The target is the NIF system FeS cluster assembly NifU N-terminal domain-containing protein from Chloroflexota.

Target sequence: MDRQTRIDFILDHYENPRHYGALPDATVTQQGVNPGCGDRVTIYLRVDGDERITAITFEGEGCTISQAGASIVAEMFTGKTLADVEGASAEFILEMFGREIAATRLKCATLGLNATKEAVSRLRITDC

Starting nanobody binder, numbered sequentially rather than by an antibody scheme: EVQLVESGGGVVQPGGSLRLSCAASGFTFSYYAMYWYRQAAGIERELIASINYFGFTSYVKSVKGRFTISRDNSENTMYLQMNSLRAEDTGLYYCATIRSPSRFEPAKNHWGQGTLVTVSS

Structure prediction before any mutation:
């Protein structure tokens, strides 16, 4: 992706978020926040008996990077398994945003991913 | 306006193959993950396959190994190759993408009209 295309892609995720909104039948709900700024993301997961994520949605407020990052995560993990989330690194987010933006805005860029990983961790602990 | 048009459905014998297509317009196709759903009579639509803009895929267990999702961003088209078809695969197949019309509104599923696949002897 060239620089202008990457910017347009990020803005599209921000302005037309994929999977935006609460999920009333969520199996787990997890909020992530960045301390010292106003960024927040709430991740909703619905998980079936095969540990597959049948829906992942988000709500949130904050900078373009944090909200686009959450939109990317929701799109990436729809249809994936809990193990896929556990094994995922931030590398796909770094690739989507480009190294320069990700290196300077890492907490923003990964907020949604980290909230999603925390949600999965909670599911594993409760064995629910 | 997002528009999705499915095609390629038909009647096929068990063990046969079909290739479905989804022509997309009204949005920047290469920026979006795309999905196939199917709906058997009397059952809610089921997500069966997904593909993101990097080409990473997922499949529900019942179709994994038999169905292959793919995309051609230069043609704004997604495909579903269905092999080793079974009677249980009979249903209406929809392509879909999910987006909010704005930052202030919930995301919506955008569907095509569906294409019918019938597996019978």
């Amino acid at each position: 992706m060239d620089r202008q295309t990457r910017i347009d892609f990020i803005l599209d995720h921000y302005e037309n978020p994929r999977h935006y909104g609460a999920l009333p039948d969520a199996t787990v709900t997890q909020q992530g926040v960045n301390p010292g700024c106003g960024d927040r993301v709430t991740i909703y997961l619905r998980v079936d008996g095969d540990e597959r994520i049948t829906a992942i949605t988000f709500e949130g407020e904050g900078c373009t990077i944090s909200q686009a990052g959450a939109s990317i995560v929701a799109e990436m993990f729809t249809g994936k398994t809990l193990a896929d989330v556990e094994g995922a690194s931030a590398e796909f987010i770094l690739e989507m945003f480009g190294r320069e933006i990700a290196a300077t805005r890492l907490k923003c860029a990964t907020l949604g991913l980290n909230a999603t990983k925390e949600a999965v961790s909670r599911l594993r602990i409760t064995d629910c | 306006e997002v528009q999705l048009v499915e095609s390629g459905g038909g009647v096929v014998q068990p063990g046969g193959s079909l290739r479905l297509s989804c022509a997309a317009s009204g949005f920047t196709f290469s920026y979006y993950a795309m999905y196939w759903y199917r709906q058997a009579a009397g059952i809610e639509r089921e997500l069966i396959a997904s593909i993101n803009y990097f080409g990473f895929t997922s499949y529900v267990k019942s179709v994994k190994g038999r169905f292959t999702i793919s995309r051609d961003n230069s043609e704004n088209t997604m495909y579903l190759q269905m092999n080793s078809l079974r009677a249980e695969d009979t249903g209406l197949y929809y392509c879909a993408t999910i987006r909010s019309p704005s930052r202030f509104e919930p995301a919506k599923n955008h569907w095509g009209q569906g294409t019918l696949v019938t597996v019978s002897s």

All structures and binding outcomes here are computed predictions, not measurements.

True or false: p.Tyr31Asn/p.Ile98Val is predicted to make the nanobody a weaker binder.

False; predicted binding barely shifts, so the starting design remains the incumbent, the best design so far. In CDR1, binder Tyr31 lies against Asp8, Phe9 and Asp12 of a target helix, while the smaller Asn keeps only Phe9 and the backbone hydrogen bond to target Arg18. In CDR3, Val98 meets target His19 as Ile does, and elsewhere binder Tyr53 gains a hydrogen bond to target His13. The mutations could each be neutral, or their effects could cancel.

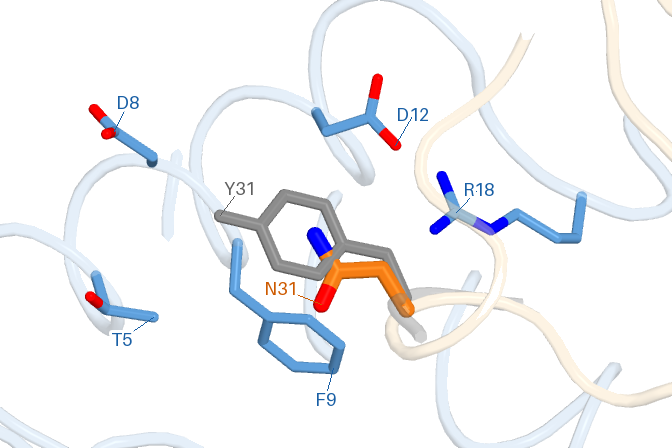
The p.Tyr31Asn site, with the old side chain gray, the new one orange, and target residues including Asp8, Phe9, Asp12 and Arg18 blue. The close-ups each come from a single predicted structure, whose polar contacts are dashed; the text counts only contacts that most of the models share.

How would you describe the impact of p.Ser50Arg on binding?

Negative, the prediction says, and the incumbent stays. Binder Ser50, in CDR2, only grazes target Thr78. Arg reaches far enough to hydrogen-bond with the backbone of target Glu75 and Thr78, but brings its positive charge near target Lys80. Binder Tyr35 also loses its hold on target His19 and Thr78. Repulsion and a disturbed neighbor probably outweigh the new bonds.

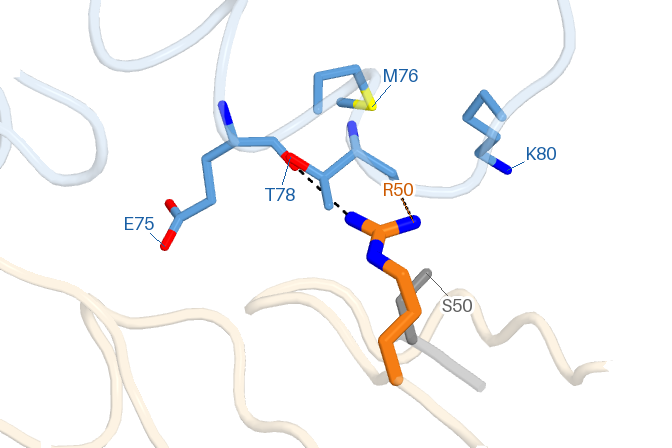
Binder p.Ser50Arg beside target Glu75, Met76, Thr78 and Lys80.

Would p.Phe54Met/p.Glu105Asp tighten or loosen the grip on the target?

Neither, as modelled, so the pair is not kept. In CDR2, Met54 rests against target Met96 as Phe does, plausibly because both are hydrophobic. In CDR3, residue 105 only skims target Tyr20 with either acidic side chain. Binder Tyr59 gains a backbone hydrogen bond to target Arg52, without evident net benefit.

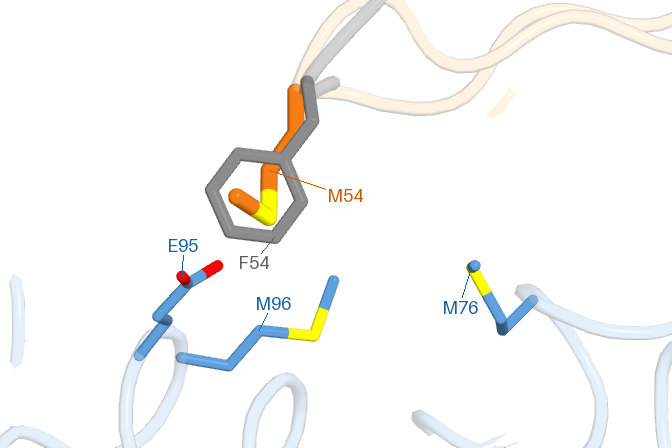
Binder p.Phe54Met with target Met76, Glu95 and Met96.

With p.Tyr31Arg, would the binder hold the target more firmly?

No, far less firmly by prediction, and the mutant is dropped. Arg might seem suited to an acidic helix, yet it forms no salt bridge. It keeps contact with target Asp12 and the backbone bond to Arg18, but gives up Asp8 and Phe9. Binder Tyr32 also loses target Asp12, and binder Tyr35 its bond to target His19. New contacts from binder Phe54 and Ser100 do not compensate. A flat ring seems to fit here better than a long, charged chain.

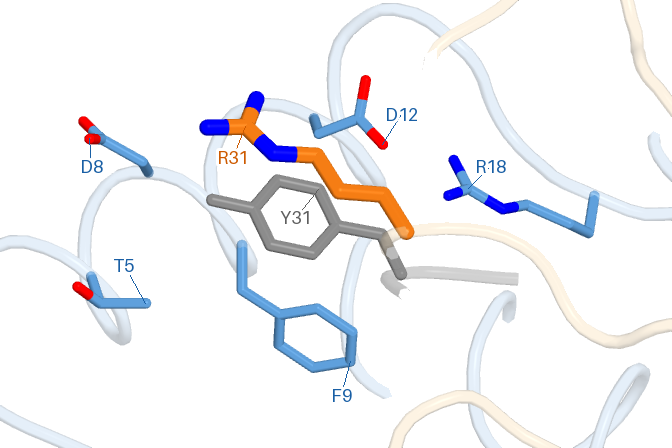
Binder p.Tyr31Arg with target Thr5, Asp8, Phe9, Asp12 and Arg18.

Does the nanobody bind the target better with p.Tyr32Trp/p.Pro101Ser?

No, predicted binding is far worse, and the incumbent stands. Binder Tyr32, in CDR1, both presses against and hydrogen-bonds to target Asp12 and Arg18, while the backbone of CDR3 Pro101 bonds to target Asn16. The mutant cannot be placed reliably on the target, so its contacts are unknown. Trp may be too bulky, or losing Pro may slacken the loop, but the pair does not separate these possibilities.

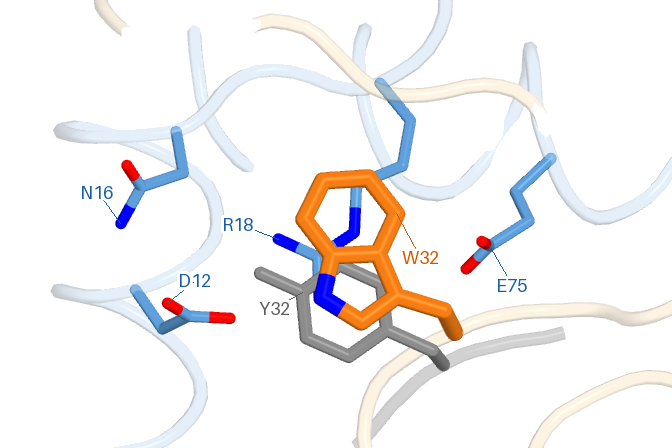
Binder p.Tyr32Trp among target Asp12, Asn16, Arg18 and Glu75.

Plainly put, is p.Tyr32Leu bad news for binding?

Yes, computed binding suffers, so Tyr stays. Leu has neither the ring nor the hydroxyl, and only brushes target Asp12, Arg18 and Glu75. Binder Ser100 gains a hydrogen bond to the backbone of target Pro17, but this apparently cannot offset putting a purely hydrophobic side chain among charged groups.

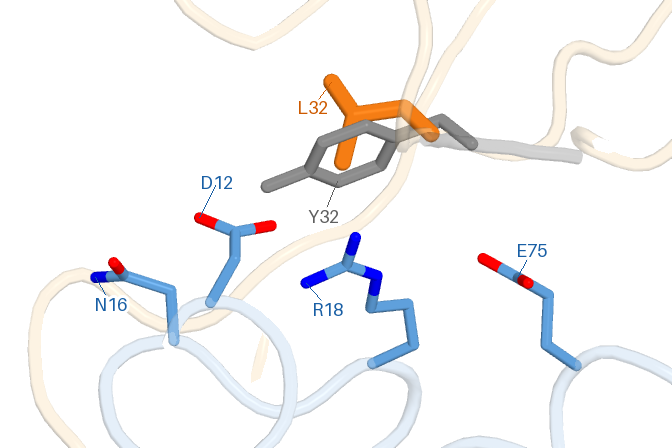
Binder p.Tyr32Leu with target Asp12, Asn16, Arg18 and Glu75.

True or false: p.Tyr32Gln/p.Ser100Tyr is expected to weaken binding.

True, predicted binding becomes much weaker, and neither mutation is kept. In the incumbent, binder Tyr32 holds target Asp12 and Arg18, while CDR3 Ser100 sits against target Pro17 and bonds through its backbone to Asn16 and Pro17. No trustworthy arrangement emerges for the mutant complex. Gln may be a poor substitute for the ring, or Tyr100 may crowd the target loop, or both.

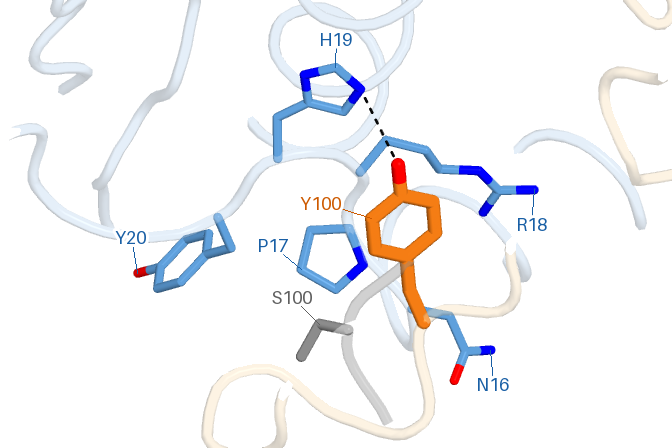
Binder p.Ser100Tyr beside the target loop from Asn16 to Tyr20.

What impact would you expect p.Ala107Gly to have on binding?

A negative one, as computed, leaving the incumbent in place. In CDR3, Gly keeps the main-chain hydrogen bond with target Tyr20 but lacks the methyl group that Ala tucks against His19 and Tyr20. Binder Ser100 and Pro101 also lose their backbone bonds to target Asn16, though Ser100 gains a bond to Pro17. Lost packing and a more flexible loop are plausible causes.

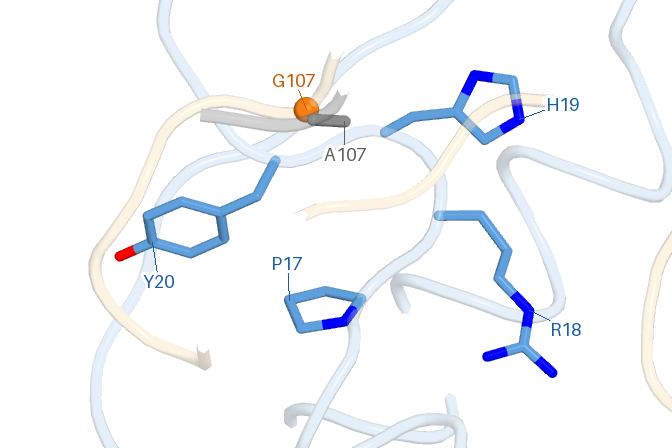
Binder p.Ala107Gly with target Pro17, Arg18, His19 and Tyr20.

Would p.Phe56Leu tighten or loosen the binder's grip?

Neither, according to the prediction, and Phe is retained. Binder Phe56, in CDR2, makes only glancing contact with target Met76 and Lys80, and Leu makes no consistent contact at all. There is probably little to lose at this edge of the interface.

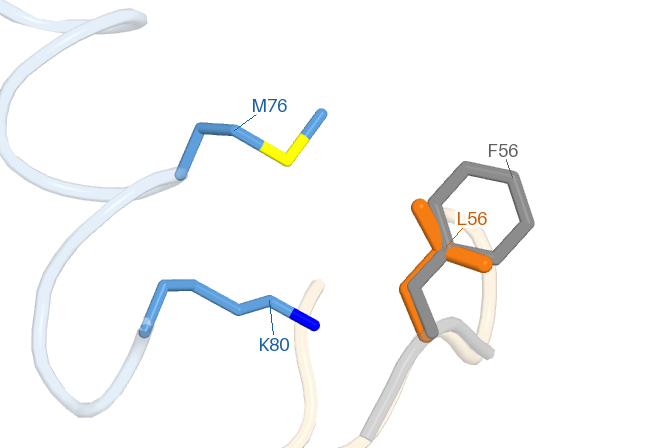
Binder p.Phe56Leu with target Met76 and Lys80.

If the binder carried p.Arg103Leu, would it hold on more firmly?

No, its modelled hold is far weaker, and the mutant is set aside. Binder Arg103, in CDR3, lies along target Tyr14 and Glu15 at the end of a helix, hydrogen-bonding to Tyr14 and pairing backbones with Glu15. Leu keeps only the packing against Glu15, and binder Ser100 and Pro101 lose their backbone bonds to target Asn16. Arg's length and polar tip appear to help anchor this stretch of CDR3.

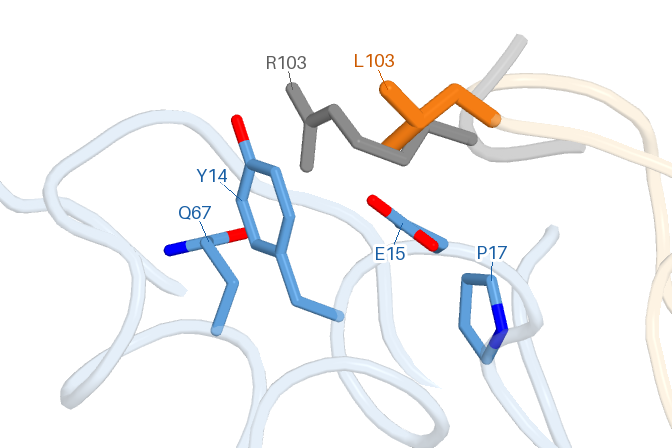
Binder p.Arg103Leu with target Tyr14, Glu15, Pro17 and Gln67.

Does the nanobody bind better with p.Ile98Val alone?

Yes, it is predicted to bind better, and this mutant becomes the incumbent. Both Ile and Val sit against target His19, so the contacts do not explain the gain. The shorter branched side chain may simply fit more comfortably. The result also suggests that p.Tyr31Asn masks this benefit when the two are paired.

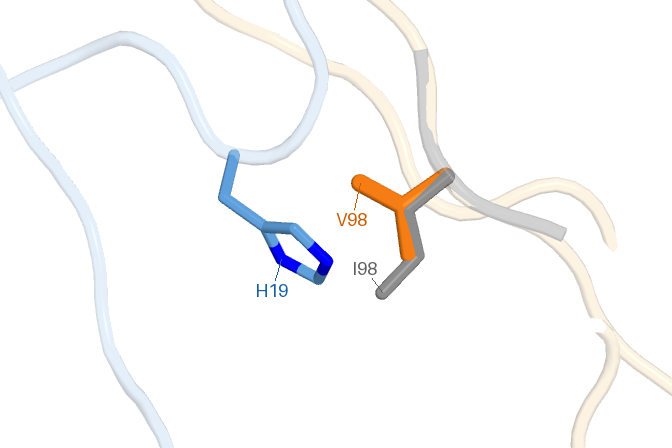
Binder p.Ile98Val next to target His19.

With Val98 in place, is p.Tyr32Leu bad news for binding?

Yes, predicted binding suffers badly against the new incumbent, which stays. The hydrogen bonds and close packing with target Asp12 and Arg18 disappear again, leaving Leu just within reach of Arg18 and Glu75. A loss in both backgrounds supports the idea that this charged patch favors Tyr's ring and hydroxyl.

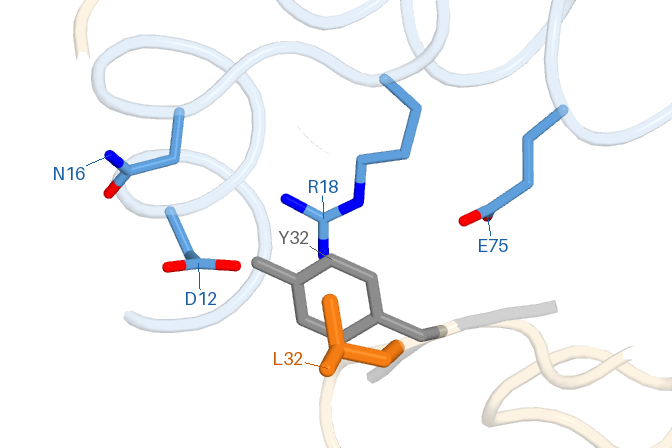
Binder p.Tyr32Leu amid target Asp12, Asn16, Arg18 and Glu75.

True or false: p.Tyr31Asn/p.Phe56Tyr lowers predicted affinity for the target.

True, it falls, and the pair is discarded. Binder Asn31 again keeps target Phe9 and the backbone bond to Arg18 while losing Asp8 and Asp12. Binder Phe56 leans on target Met76 in this incumbent, and Tyr preserves that contact while adding a hydrogen bond to target Glu95. Lost packing at position 31 is the likelier cause, although neither mutation is tested alone.

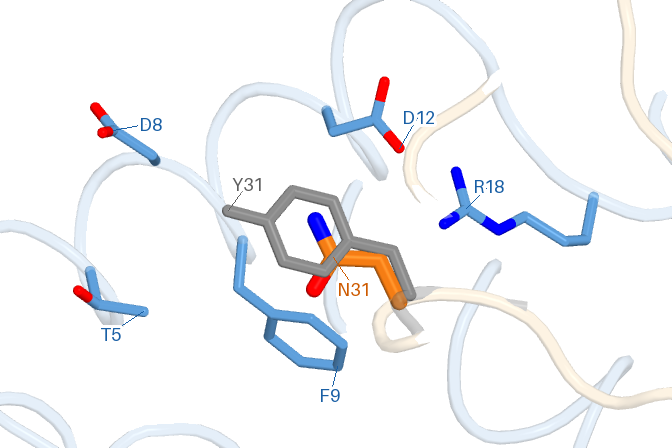
Binder p.Tyr31Asn with target Thr5, Asp8, Phe9, Asp12 and Arg18.

How would you describe the effect of p.Tyr53Phe on binding?

Positive, by prediction, so Phe53 joins Val98 in a new incumbent. In CDR2, Tyr53 nestles against target Phe9 and Met96. Phe keeps both and adds Met1, while binder Phe54 gains contact with target Phe92. The starting design's hydrogen bond from Tyr53 to target Glu75 is already absent in the Val98 background, so removing the hydroxyl probably costs little and suits the hydrophobic surroundings.

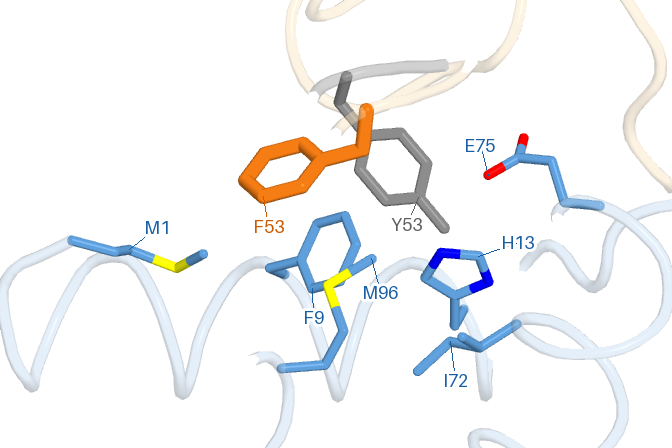
Binder p.Tyr53Phe with target Met1, Phe9, His13, Ile72, Glu75 and Met96.

Would p.Phe54Trp/p.Asn109Tyr tighten or loosen the grip?

Tighten it, as modelled, and both mutations pass into the incumbent. Binder Phe54 contacts target Met76, Phe92, Glu95 and Met96. The larger Trp trades Glu95 for Ile72, giving it a wholly hydrophobic set of partners. In CDR3, Asn109 has no lasting target contact, and Tyr only grazes target His19. The contacts point to Trp54 as the likelier contributor, but no mutant isolates it.

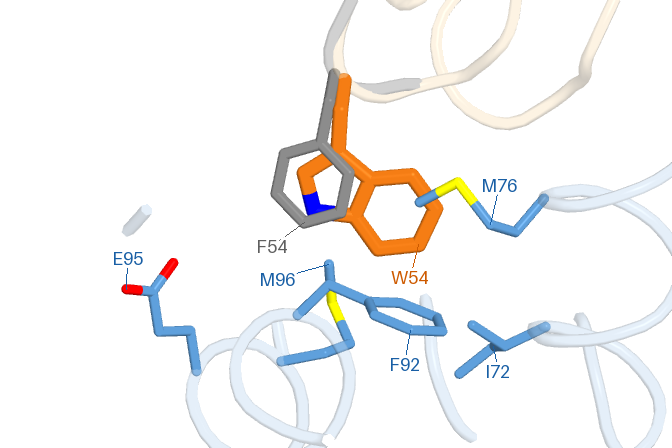
Binder p.Phe54Trp with target Ile72, Met76, Phe92, Glu95 and Met96.

Given p.Ser100Tyr on its own, would the incumbent hold the target more firmly?

No, it is predicted to hold far less firmly, so Ser stays. Binder Ser100 fits closely against target Pro17, with backbone bonds to Asn16 and Pro17, whereas the mutant has no dependable modelled position on the target. A bulky ring probably keeps the backbones from meeting. This mutation could therefore account for much of the loss with p.Tyr32Gln/p.Ser100Tyr, leaving the effect of Gln32 unresolved.

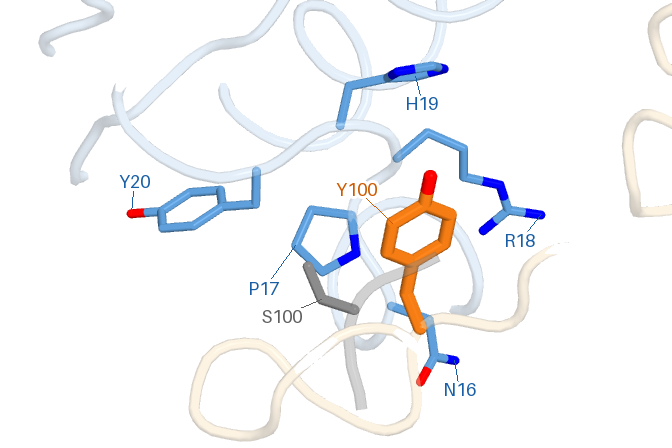
Binder p.Ser100Tyr with target Asn16, Pro17, Arg18, His19 and Tyr20.

The best design overall carries p.Tyr53Phe/p.Phe54Trp/p.Ile98Val/p.Asn109Tyr. Its interface is confidently modelled, and it is predicted to bind far better than the start.

Final sequence: EVQLVESGGGVVQPGGSLRLSCAASGFTFSYYAMYWYRQAAGIERELIASINFWGFTSYVKSVKGRFTISRDNSENTMYLQMNSLRAEDTGLYYCATVRSPSRFEPAKYHWGQGTLVTVSS

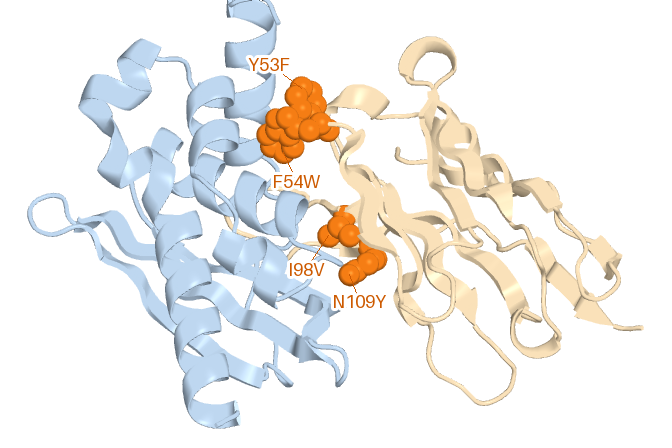
The whole final complex, with the target pale blue, the binder pale orange, and side chains that differ from the start as orange spheres.

Against this target, the predictions favor tyrosines at binder positions 31 and 32, the first covering target Asp8, Phe9 and Asp12 and the second hydrogen-bonding to Asp12 and Arg18. In CDR2 they favor hydrophobic rings: Phe53 against target Met1, Phe9 and Met96, and Trp54, tested only alongside Tyr109, against target Ile72, Met76, Phe92 and Met96. Along the target loop from Asn16 to Tyr20, they favor compact CDR3 residues, namely Val98, Ser100 and Ala107, with the long binder Arg103 reaching target Tyr14 and, in the final design, forming a salt bridge with Glu15. Binder positions 56 and 105 appear more tolerant.

The predictions argue against replacing either of those tyrosines, placing Arg at binder position 50 near target Lys80, putting a large ring at 100, trading Arg103 for a shorter hydrophobic residue, or removing the methyl group of Ala107. Several mutants gain a hydrogen bond and still fare worse, so a new bond should always be weighed against the packing and bonds lost with it.